The target is a winged helix-turn-helix transcriptional regulator from Chloroflexota.

Target sequence: MNDKTIEQVYFFIATYDKNYGRSPSMREIARGTFLSLGNVVRYLDKLEMQGLISREPGIARSIRLLDKTPDSR

Starting nanobody, numbered sequentially along its chain: QVQLQESGGGLVQPGGSLRLSCAASGSIASMSNVGWYRQAPGKQREQVATILGPNYIMYADSVKGRFTISRDNAKNTVYLQMNSLKPEDTAVYYCNADRRRSLFSSEESWGQGTQVTVSS

Folding the sequences together gives this model.
Amino acid sequence: MNDKTIEQVYFFIATYDKNYGRSPSMREIARGTFLSLGNVVRYLDKLEMQGLISREPGIARSIRLLDKTPDSR
Amino acid sequence: QVQLQESGGGLVQPGGSLRLSCAASGSIASMSNVGWYRQAPGKQREQVATILGPNYIMYADSVKGRFTISRDNAKNTVYLQMNSLKPEDTAVYYCNADRRRSLFSSEESWGQGTQVTVSS
Repeated sequence: MNDKTIEQVYFFIATYDKNYGRSPSMREIARGTFLSLGNVVRYLDKLEMQGLISREPGIARSIRLLDKTPDSR
Repeated sequence: QVQLQESGGGLVQPGGSLRLSCAASGSIASMSNVGWYRQAPGKQREQVATILGPNYIMYADSVKGRFTISRDNAKNTVYLQMNSLKPEDTAVYYCNADRRRSLFSSEESWGQGTQVTVSS
């Protein structure tokens, strides 16, 4: 998987949370990054394995960022 | 690195319109997001409208249906068309752009702001 694409997915989630105060849905991520839902799932799996996000299985809008230090972005 | 300059602010009556422009010194197309924020006296800066990634647009609930964000990548300019203005839209409006450098690092730029005053 492309390092720039995984960063794009992470940045979408982070910016969405900053602006709306909640998790995006997977469909919103796909639309905002021009990825298929299948690719979004794969990138979310990688982010989760890297300890950068968590999710609740089967729960929409359950992505949480695991960064302990607030980003100045 | 990228410098942002807002223009188009001013005094307008309720119900009026203004168009804000934000000229960038570098490529807008390479930014991970661009957008507009505002700060009214005694309040925290709040998001108004953001273009995230290629074409995902986010608006604050208070401006949906009245404001439209757009960009012209060839001119490195971001616009905010503001219609049906209300006194509560009075604020300094700031242009913002952010370029992702890595997973945890980005280059964020802010303009100096342009005053919008809506008064009866």

All structures and binding effects here are computed predictions rather than measurements.

## Candidate 1

Problem: True or false: with I57V in CDR2 and F104R and S105R in CDR3, the nanobody is predicted to bind less well than the starting design.

Solution: False; predicted binding is about the same. Neither version has a reliable modelled placement on the target, so the added positive charges have no identifiable partners. The start remains the working design.

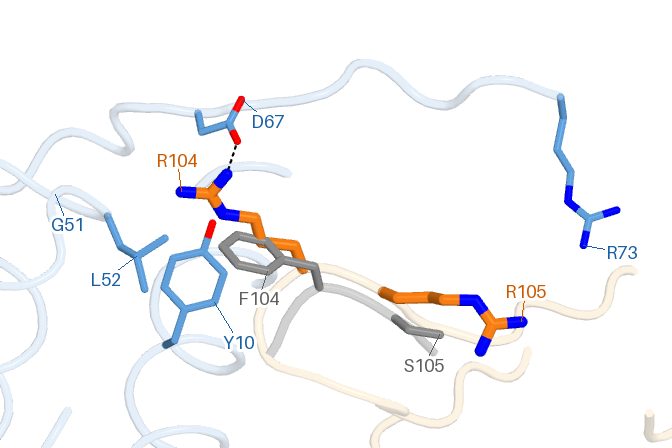
Binder mutations F104R and S105R near target Y10, L52 and D67, with old side chains gray, new ones orange and target residues blue. In every panel, a dashed line is a polar contact in that particular model; the text follows the consensus of the predictions, so the two can differ.

## Candidate 2

Problem: True or false: Y56I, L103Q and F104M make the nanobody a weaker predicted binder.

Solution: True, it is predicted to weaken. Aromatic rings disappear from CDR2 and CDR3, and a leucine turns polar. With the placement still uncertain, no contacts explain the drop. The mutations are discarded.

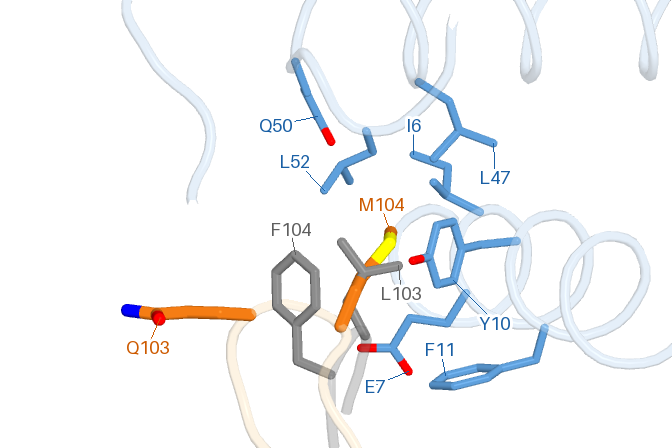
Binder F104M and L103Q near target E7, Y10, F11 and L52.

## Candidate 3

Problem: Should I expect L103G, F104Y and S106D to leave binding intact, or change it?

Solution: Expect a change for the worse. CDR3 loses a hydrophobic side chain and gains polarity, but again there is no dependable structure to interpret. The starting design stays.

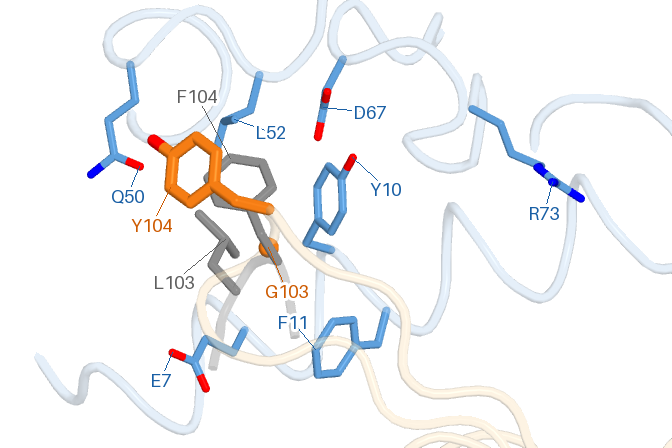
Binder F104Y and L103G near target Y10, F11 and L52.

## Candidate 4

Problem: True or false: with P54T, N55F and Y59P in CDR2, predicted binding falls below that of the working design.

Solution: False; it is predicted to bind better, and a credible binding arrangement emerges. Binder F55 rests against target F34, while the backbone of binder P59 hydrogen-bonds to target Y20. Binder T54 has no consistent partner. Moving a proline may reshape the loop, though no single mutation can be credited. This becomes the working design.

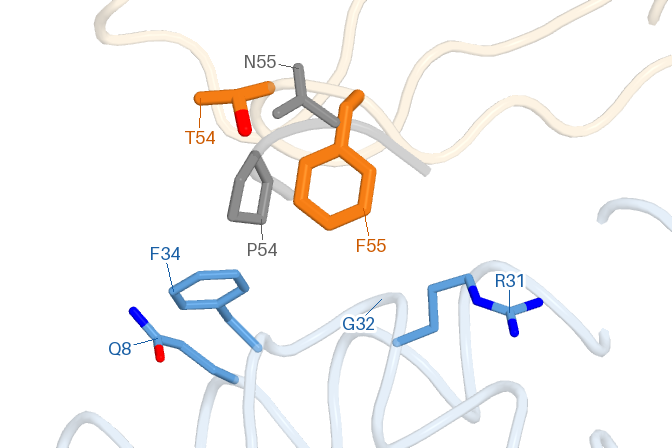
Binder N55F and P54T near target R31, G32 and F34.

## Candidate 5

Problem: True or false: T50H, Y56K and R100F weaken predicted binding.

Solution: True, the predicted loss is large, and the placement becomes uncertain. In the working design, binder T50 grazes target N19, binder Y56 lies against target F12, R31 and G32, and binder R100 leans on target F11. Any of these contacts could be at stake. The mutations are dropped.

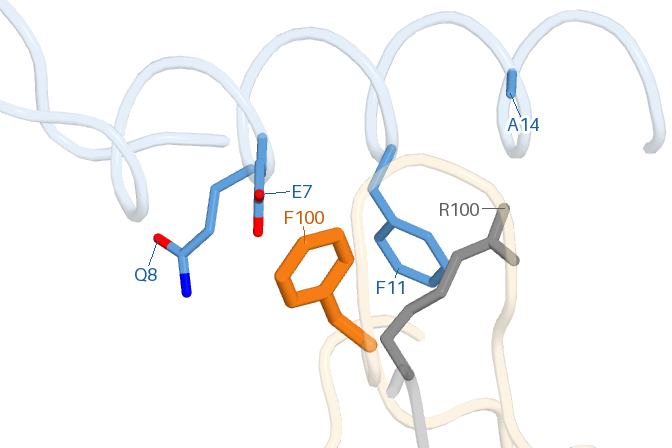
Binder R100F near target E7, Q8, F11 and A14.

## Candidate 6

Problem: Should I expect T50H alone to leave binding intact, or change it?

Solution: Expect it to get much worse. This mutation by itself is enough to unsettle the modelled complex. Threonine's contact with target N19 is light, but the spot may have no room for a histidine ring. Binder T50 stays.

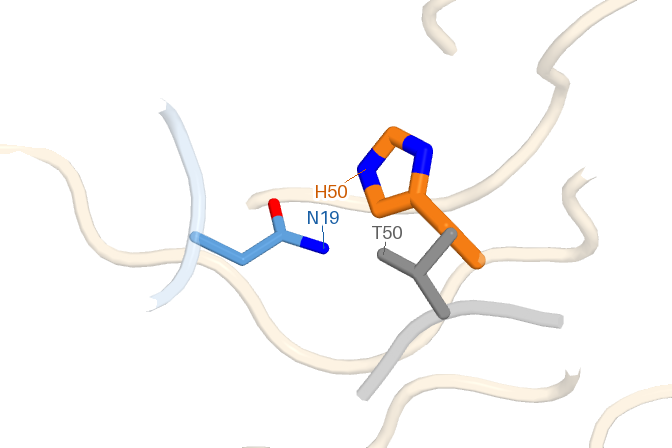
Binder T50H beside target N19.

## Candidate 7

Problem: True or false: with S32G in CDR1 and T50D and F55W in CDR2, the nanobody is expected to bind less well than the working design.

Solution: True, far less well in the prediction, with no clear placement left. Beforehand, binder S32 touches target F11, and binder F55 meets target F34. A charge near target N19, a larger ring or a looser CDR1 could each be responsible. None is kept.

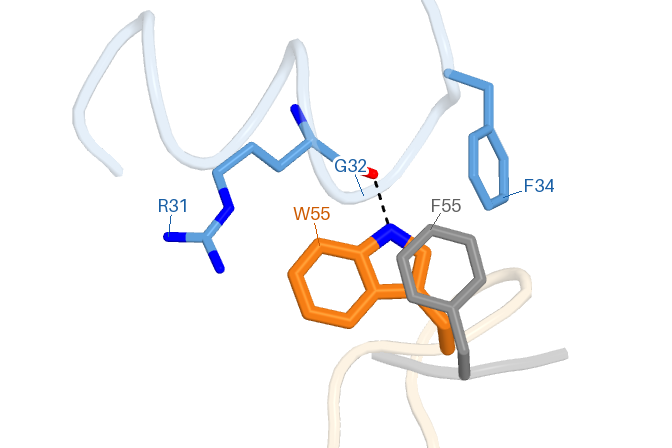
Binder F55W near target R31, G32 and F34.

## Candidate 8

Problem: True or false: L103F in CDR3 makes the nanobody a weaker predicted binder.

Solution: False; predicted binding barely shifts. The binder's leucine nestles against target E7, Y10 and L52, and phenylalanine additionally reaches target I6 and L47. This largely hydrophobic patch seems to accept either, and wider contact brings no clear benefit. The working design keeps L103.

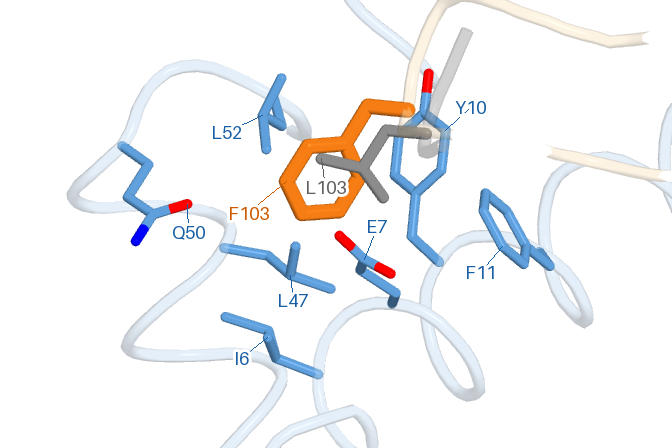
Binder L103F among target I6, E7, Y10, L47 and L52.

## Candidate 9

Problem: Should I expect F55G to leave binding intact, or change it?

Solution: Expect a large change for the better. Binder position 55 gives up its contact with target F34, and binder L52 leaves target F11. However, binder T54 now settles against target G32 and F34 and hydrogen-bonds to the G32 backbone. Glycine's small size and flexibility probably let the loop seat its neighbour more closely. F55G joins the working design.

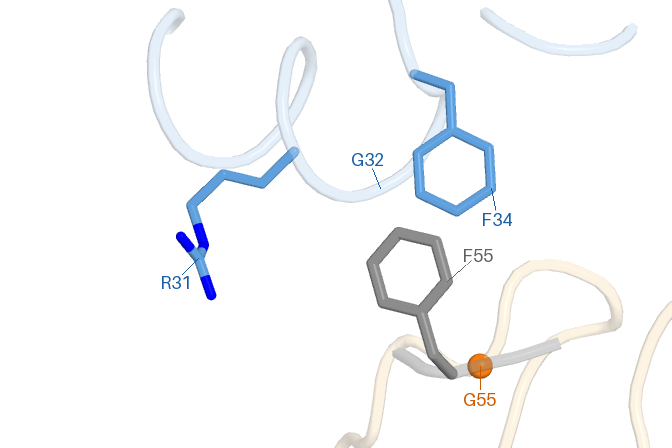
Binder F55G near target R31, G32 and F34.

## Candidate 10

Problem: True or false: with V34L and T54L, predicted binding no longer matches that of the working design or exceeds it.

Solution: False; the nanobody is now predicted to bind better. Binder L54 trades threonine's hydrogen bond and packing at target G32 for contact with target T33, while staying against target F34. Leucine plausibly suits that aromatic neighbour. Binder residue 34 has no lasting target contact either way, but could contribute indirectly. Both mutations are carried forward.

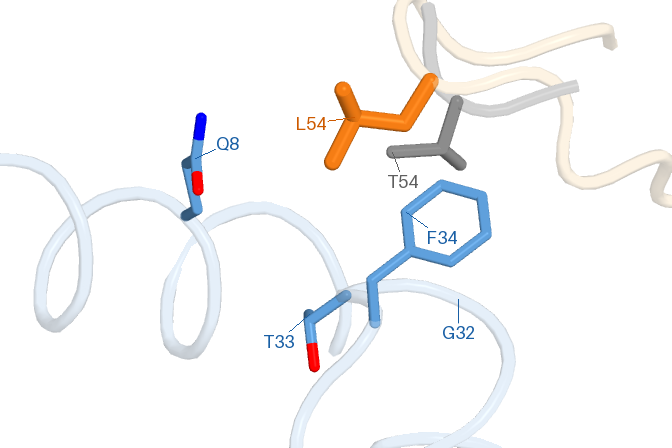
Binder T54L near target G32, T33 and F34.

## Candidate 11

Problem: True or false: S32A and Y56L make the nanobody a weaker predicted binder.

Solution: True, it is predicted to be much weaker, and its placement turns unreliable. Binder S32 no longer touches the target consistently in the working design, whereas binder Y56 covers target F12, R31 and G32. Losing that flat ring is the likelier cause, though it is not isolated. Both mutations are dropped.

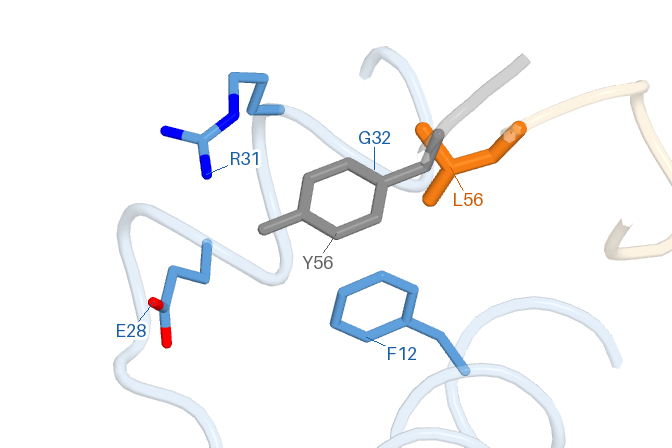
Binder Y56L near target F12, R31 and G32.

## Candidate 12

Problem: Should I expect L52F, Y56D and S102Q to leave binding intact, or change it?

Solution: Expect a steep decline, with no trustworthy arrangement remaining. Binder L52 normally fits against target F12 and T15, where phenylalanine may be too bulky. Aspartate at binder position 56 replaces the ring beside target F12 with a charge. Binder S102 only brushes target F11 to begin with. The working design stands.

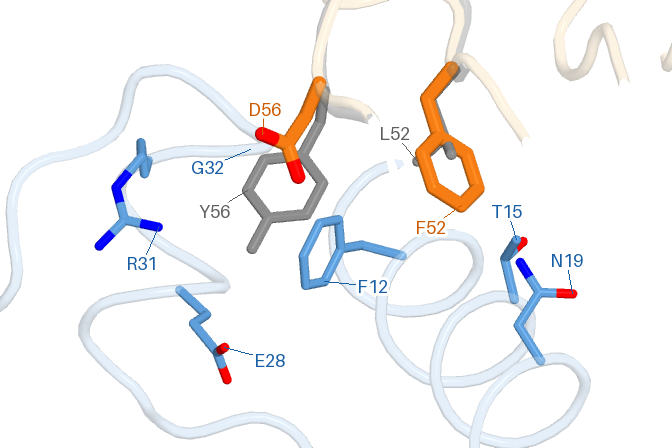
Binder Y56D and L52F, laid onto the earlier design's pose, near target F12, T15, R31 and G32.

## Candidate 13

Problem: True or false: with R100W, the nanobody is predicted to bind less well than the working design.

Solution: True, predicted binding falls. Both side chains lie against target F11, so the contacts alone do not explain it. Arginine may offer a cation–π attraction to that ring which tryptophan cannot. Binder R100 is retained.

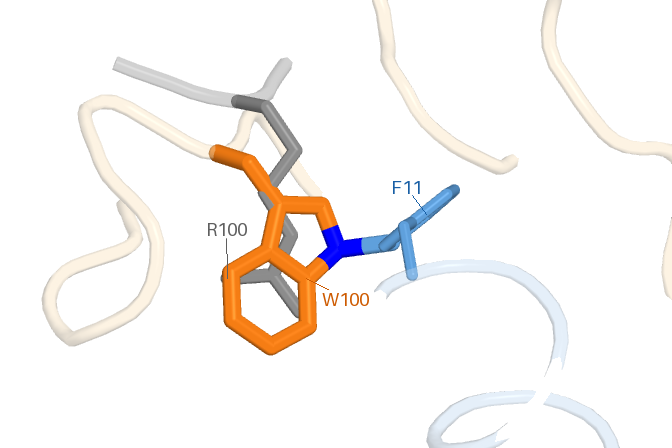
Binder R100W beside target F11.

## Candidate 14

Problem: True or false: Y56F and R100H weaken predicted binding.

Solution: True, the modelled binding is weaker. Binder F56 still covers target F12, R31 and G32, and binder H100 still meets target F11, but binder F104 loses target K68. The missing hydroxyl or the missing arginine could matter, the latter echoing R100W. Neither mutation is kept.

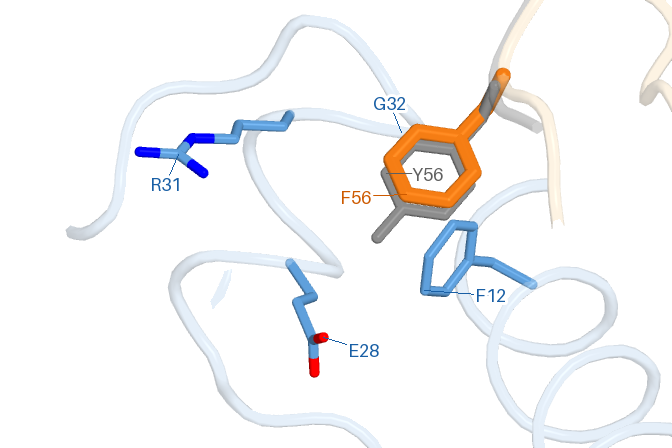
Binder Y56F near target F12, E28, R31 and G32.

## Candidate 15

Problem: Should I expect L52E, L54M and S102Y to leave binding intact, or change it?

Solution: Expect a large change for the worse. Binder E52 keeps target F12 but loses T15, binder M54 keeps target F34 but loses T33, and binder Y102, like serine, only skims target F11. The salt bridge from binder D61 to target R22 disappears. Binder N33 gains contact with target T15, and binder Y37 a hydrogen bond to target N19, without compensating. Placing a charge against target F12 is plausibly costly. The candidate is discarded.

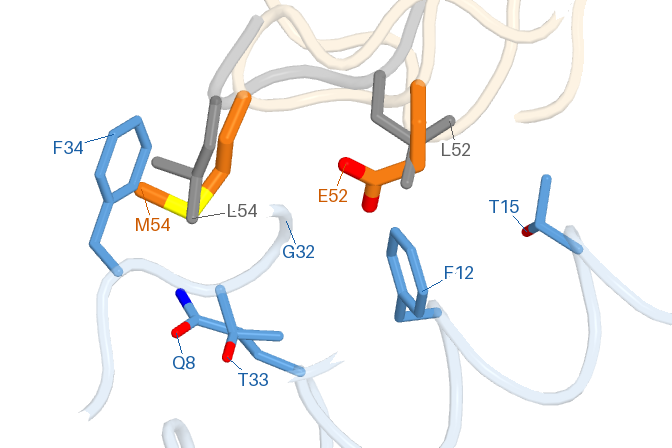
Binder L54M and L52E near target F12, T15, T33 and F34.

## Candidate 16

Problem: True or false: with T50I, P59I and E108D, predicted binding falls short of the working design's.

Solution: True, by a wide predicted margin, and the placement becomes doubtful. Binder T50 hydrogen-bonds to target N19 in the working design, which isoleucine's side chain cannot do. Binder P59 may hold the backbone in shape for its bond to target Y20. Binder E108 has only a glancing contact with target K18. All three stay as they were.

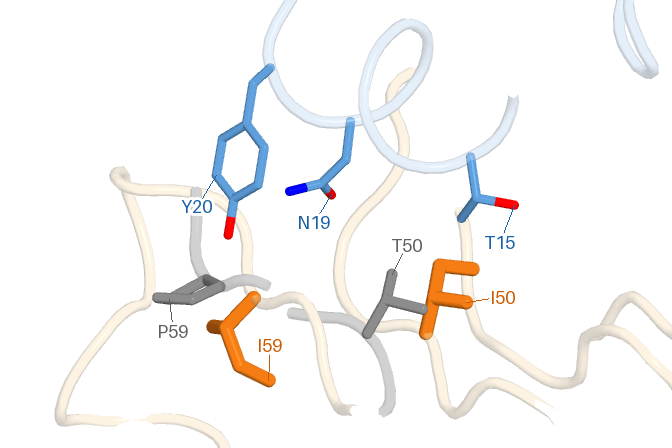
Binder P59I and T50I near target T15, N19 and Y20.

## Candidate 17

Problem: True or false: T50N, S102P and F104M make the nanobody a weaker predicted binder.

Solution: True, it is predicted to be far weaker. Although polar, binder N50 merely grazes target N19, without the hydrogen bond. Binder P102 brushes target Y10 instead of F11, binder M104 loses target K68, and binder L103 loses target E7. Binder R100 also approaches target K18, a like charge. Proline may distort CDR3, but the causes cannot be separated. Nothing is carried forward.

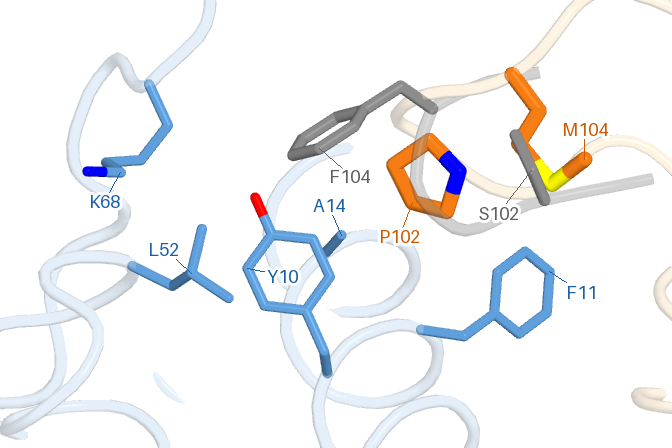
Binder F104M and S102P near target Y10, F11 and K68.

## Candidate 18

Problem: Should I expect L52I to leave binding intact, or change it?

Solution: Expect it to get much worse. Isoleucine still meets target F12 and T15, yet binder D61 loses its salt bridge to target R22, and binder F104 loses target K68. Branching closer to the backbone may shift how the whole nanobody sits. Binder L52 stays.

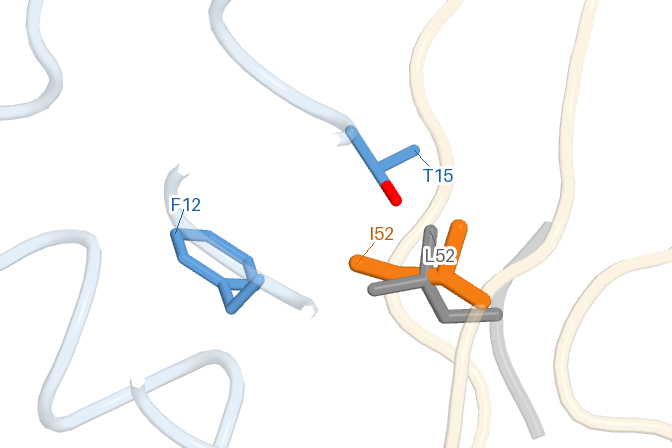
Binder L52I beside target F12 and T15.

## What this target wants

The best design is candidate 10, which differs from the start by V34L, P54L, N55G and Y59P. It is predicted to bind far better than the start, with moderate confidence in the interface.

Final sequence: QVQLQESGGGLVQPGGSLRLSCAASGSIASMSNLGWYRQAPGKQREQVATILGLGYIMPADSVKGRFTISRDNAKNTVYLQMNSLKPEDTAVYYCNADRRRSLFSSEESWGQGTQVTVSS

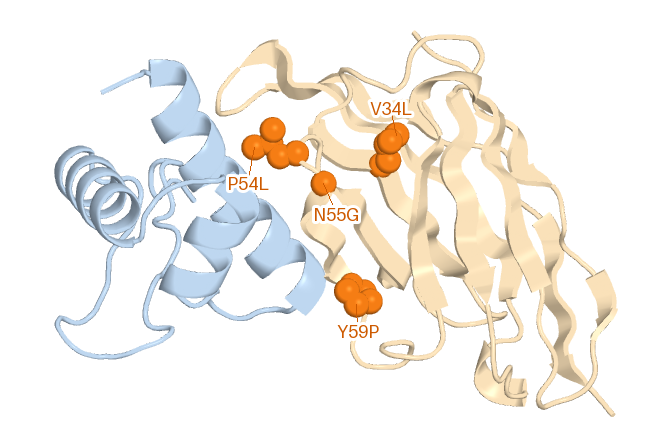
The final complex, with the target pale blue, the binder pale orange and side chains that differ from the start as orange spheres.

The predictions favor an interface led by CDR2. Binder L52 fits target F12 and T15, L54 meets target T33 and F34, and Y56 lays its ring across target F12, R31 and G32. Glycine at 55 appears to help this loop settle. Binder M58, never varied, spans target F12, T15, Y16, N19 and Y20.

Polar links flank this packing: binder T50 hydrogen-bonds to target N19, the P59 backbone bonds to target Y20, and framework D61 pairs with target R22. Framework Q47 also rests on target N19. In CDR3, the predictions favor arginine at 100 against target F11 and leucine or phenylalanine at 103 by target E7, Y10 and L52, with binder F104 reaching target K68.

They argue against histidine at binder position 50, isoleucine at 52, phenylalanine at 55 and tryptophan at 100. Every other replacement of T50, L52 or Y56 also accompanies weaker predicted binding, though only in combinations, so those residues are safest left alone.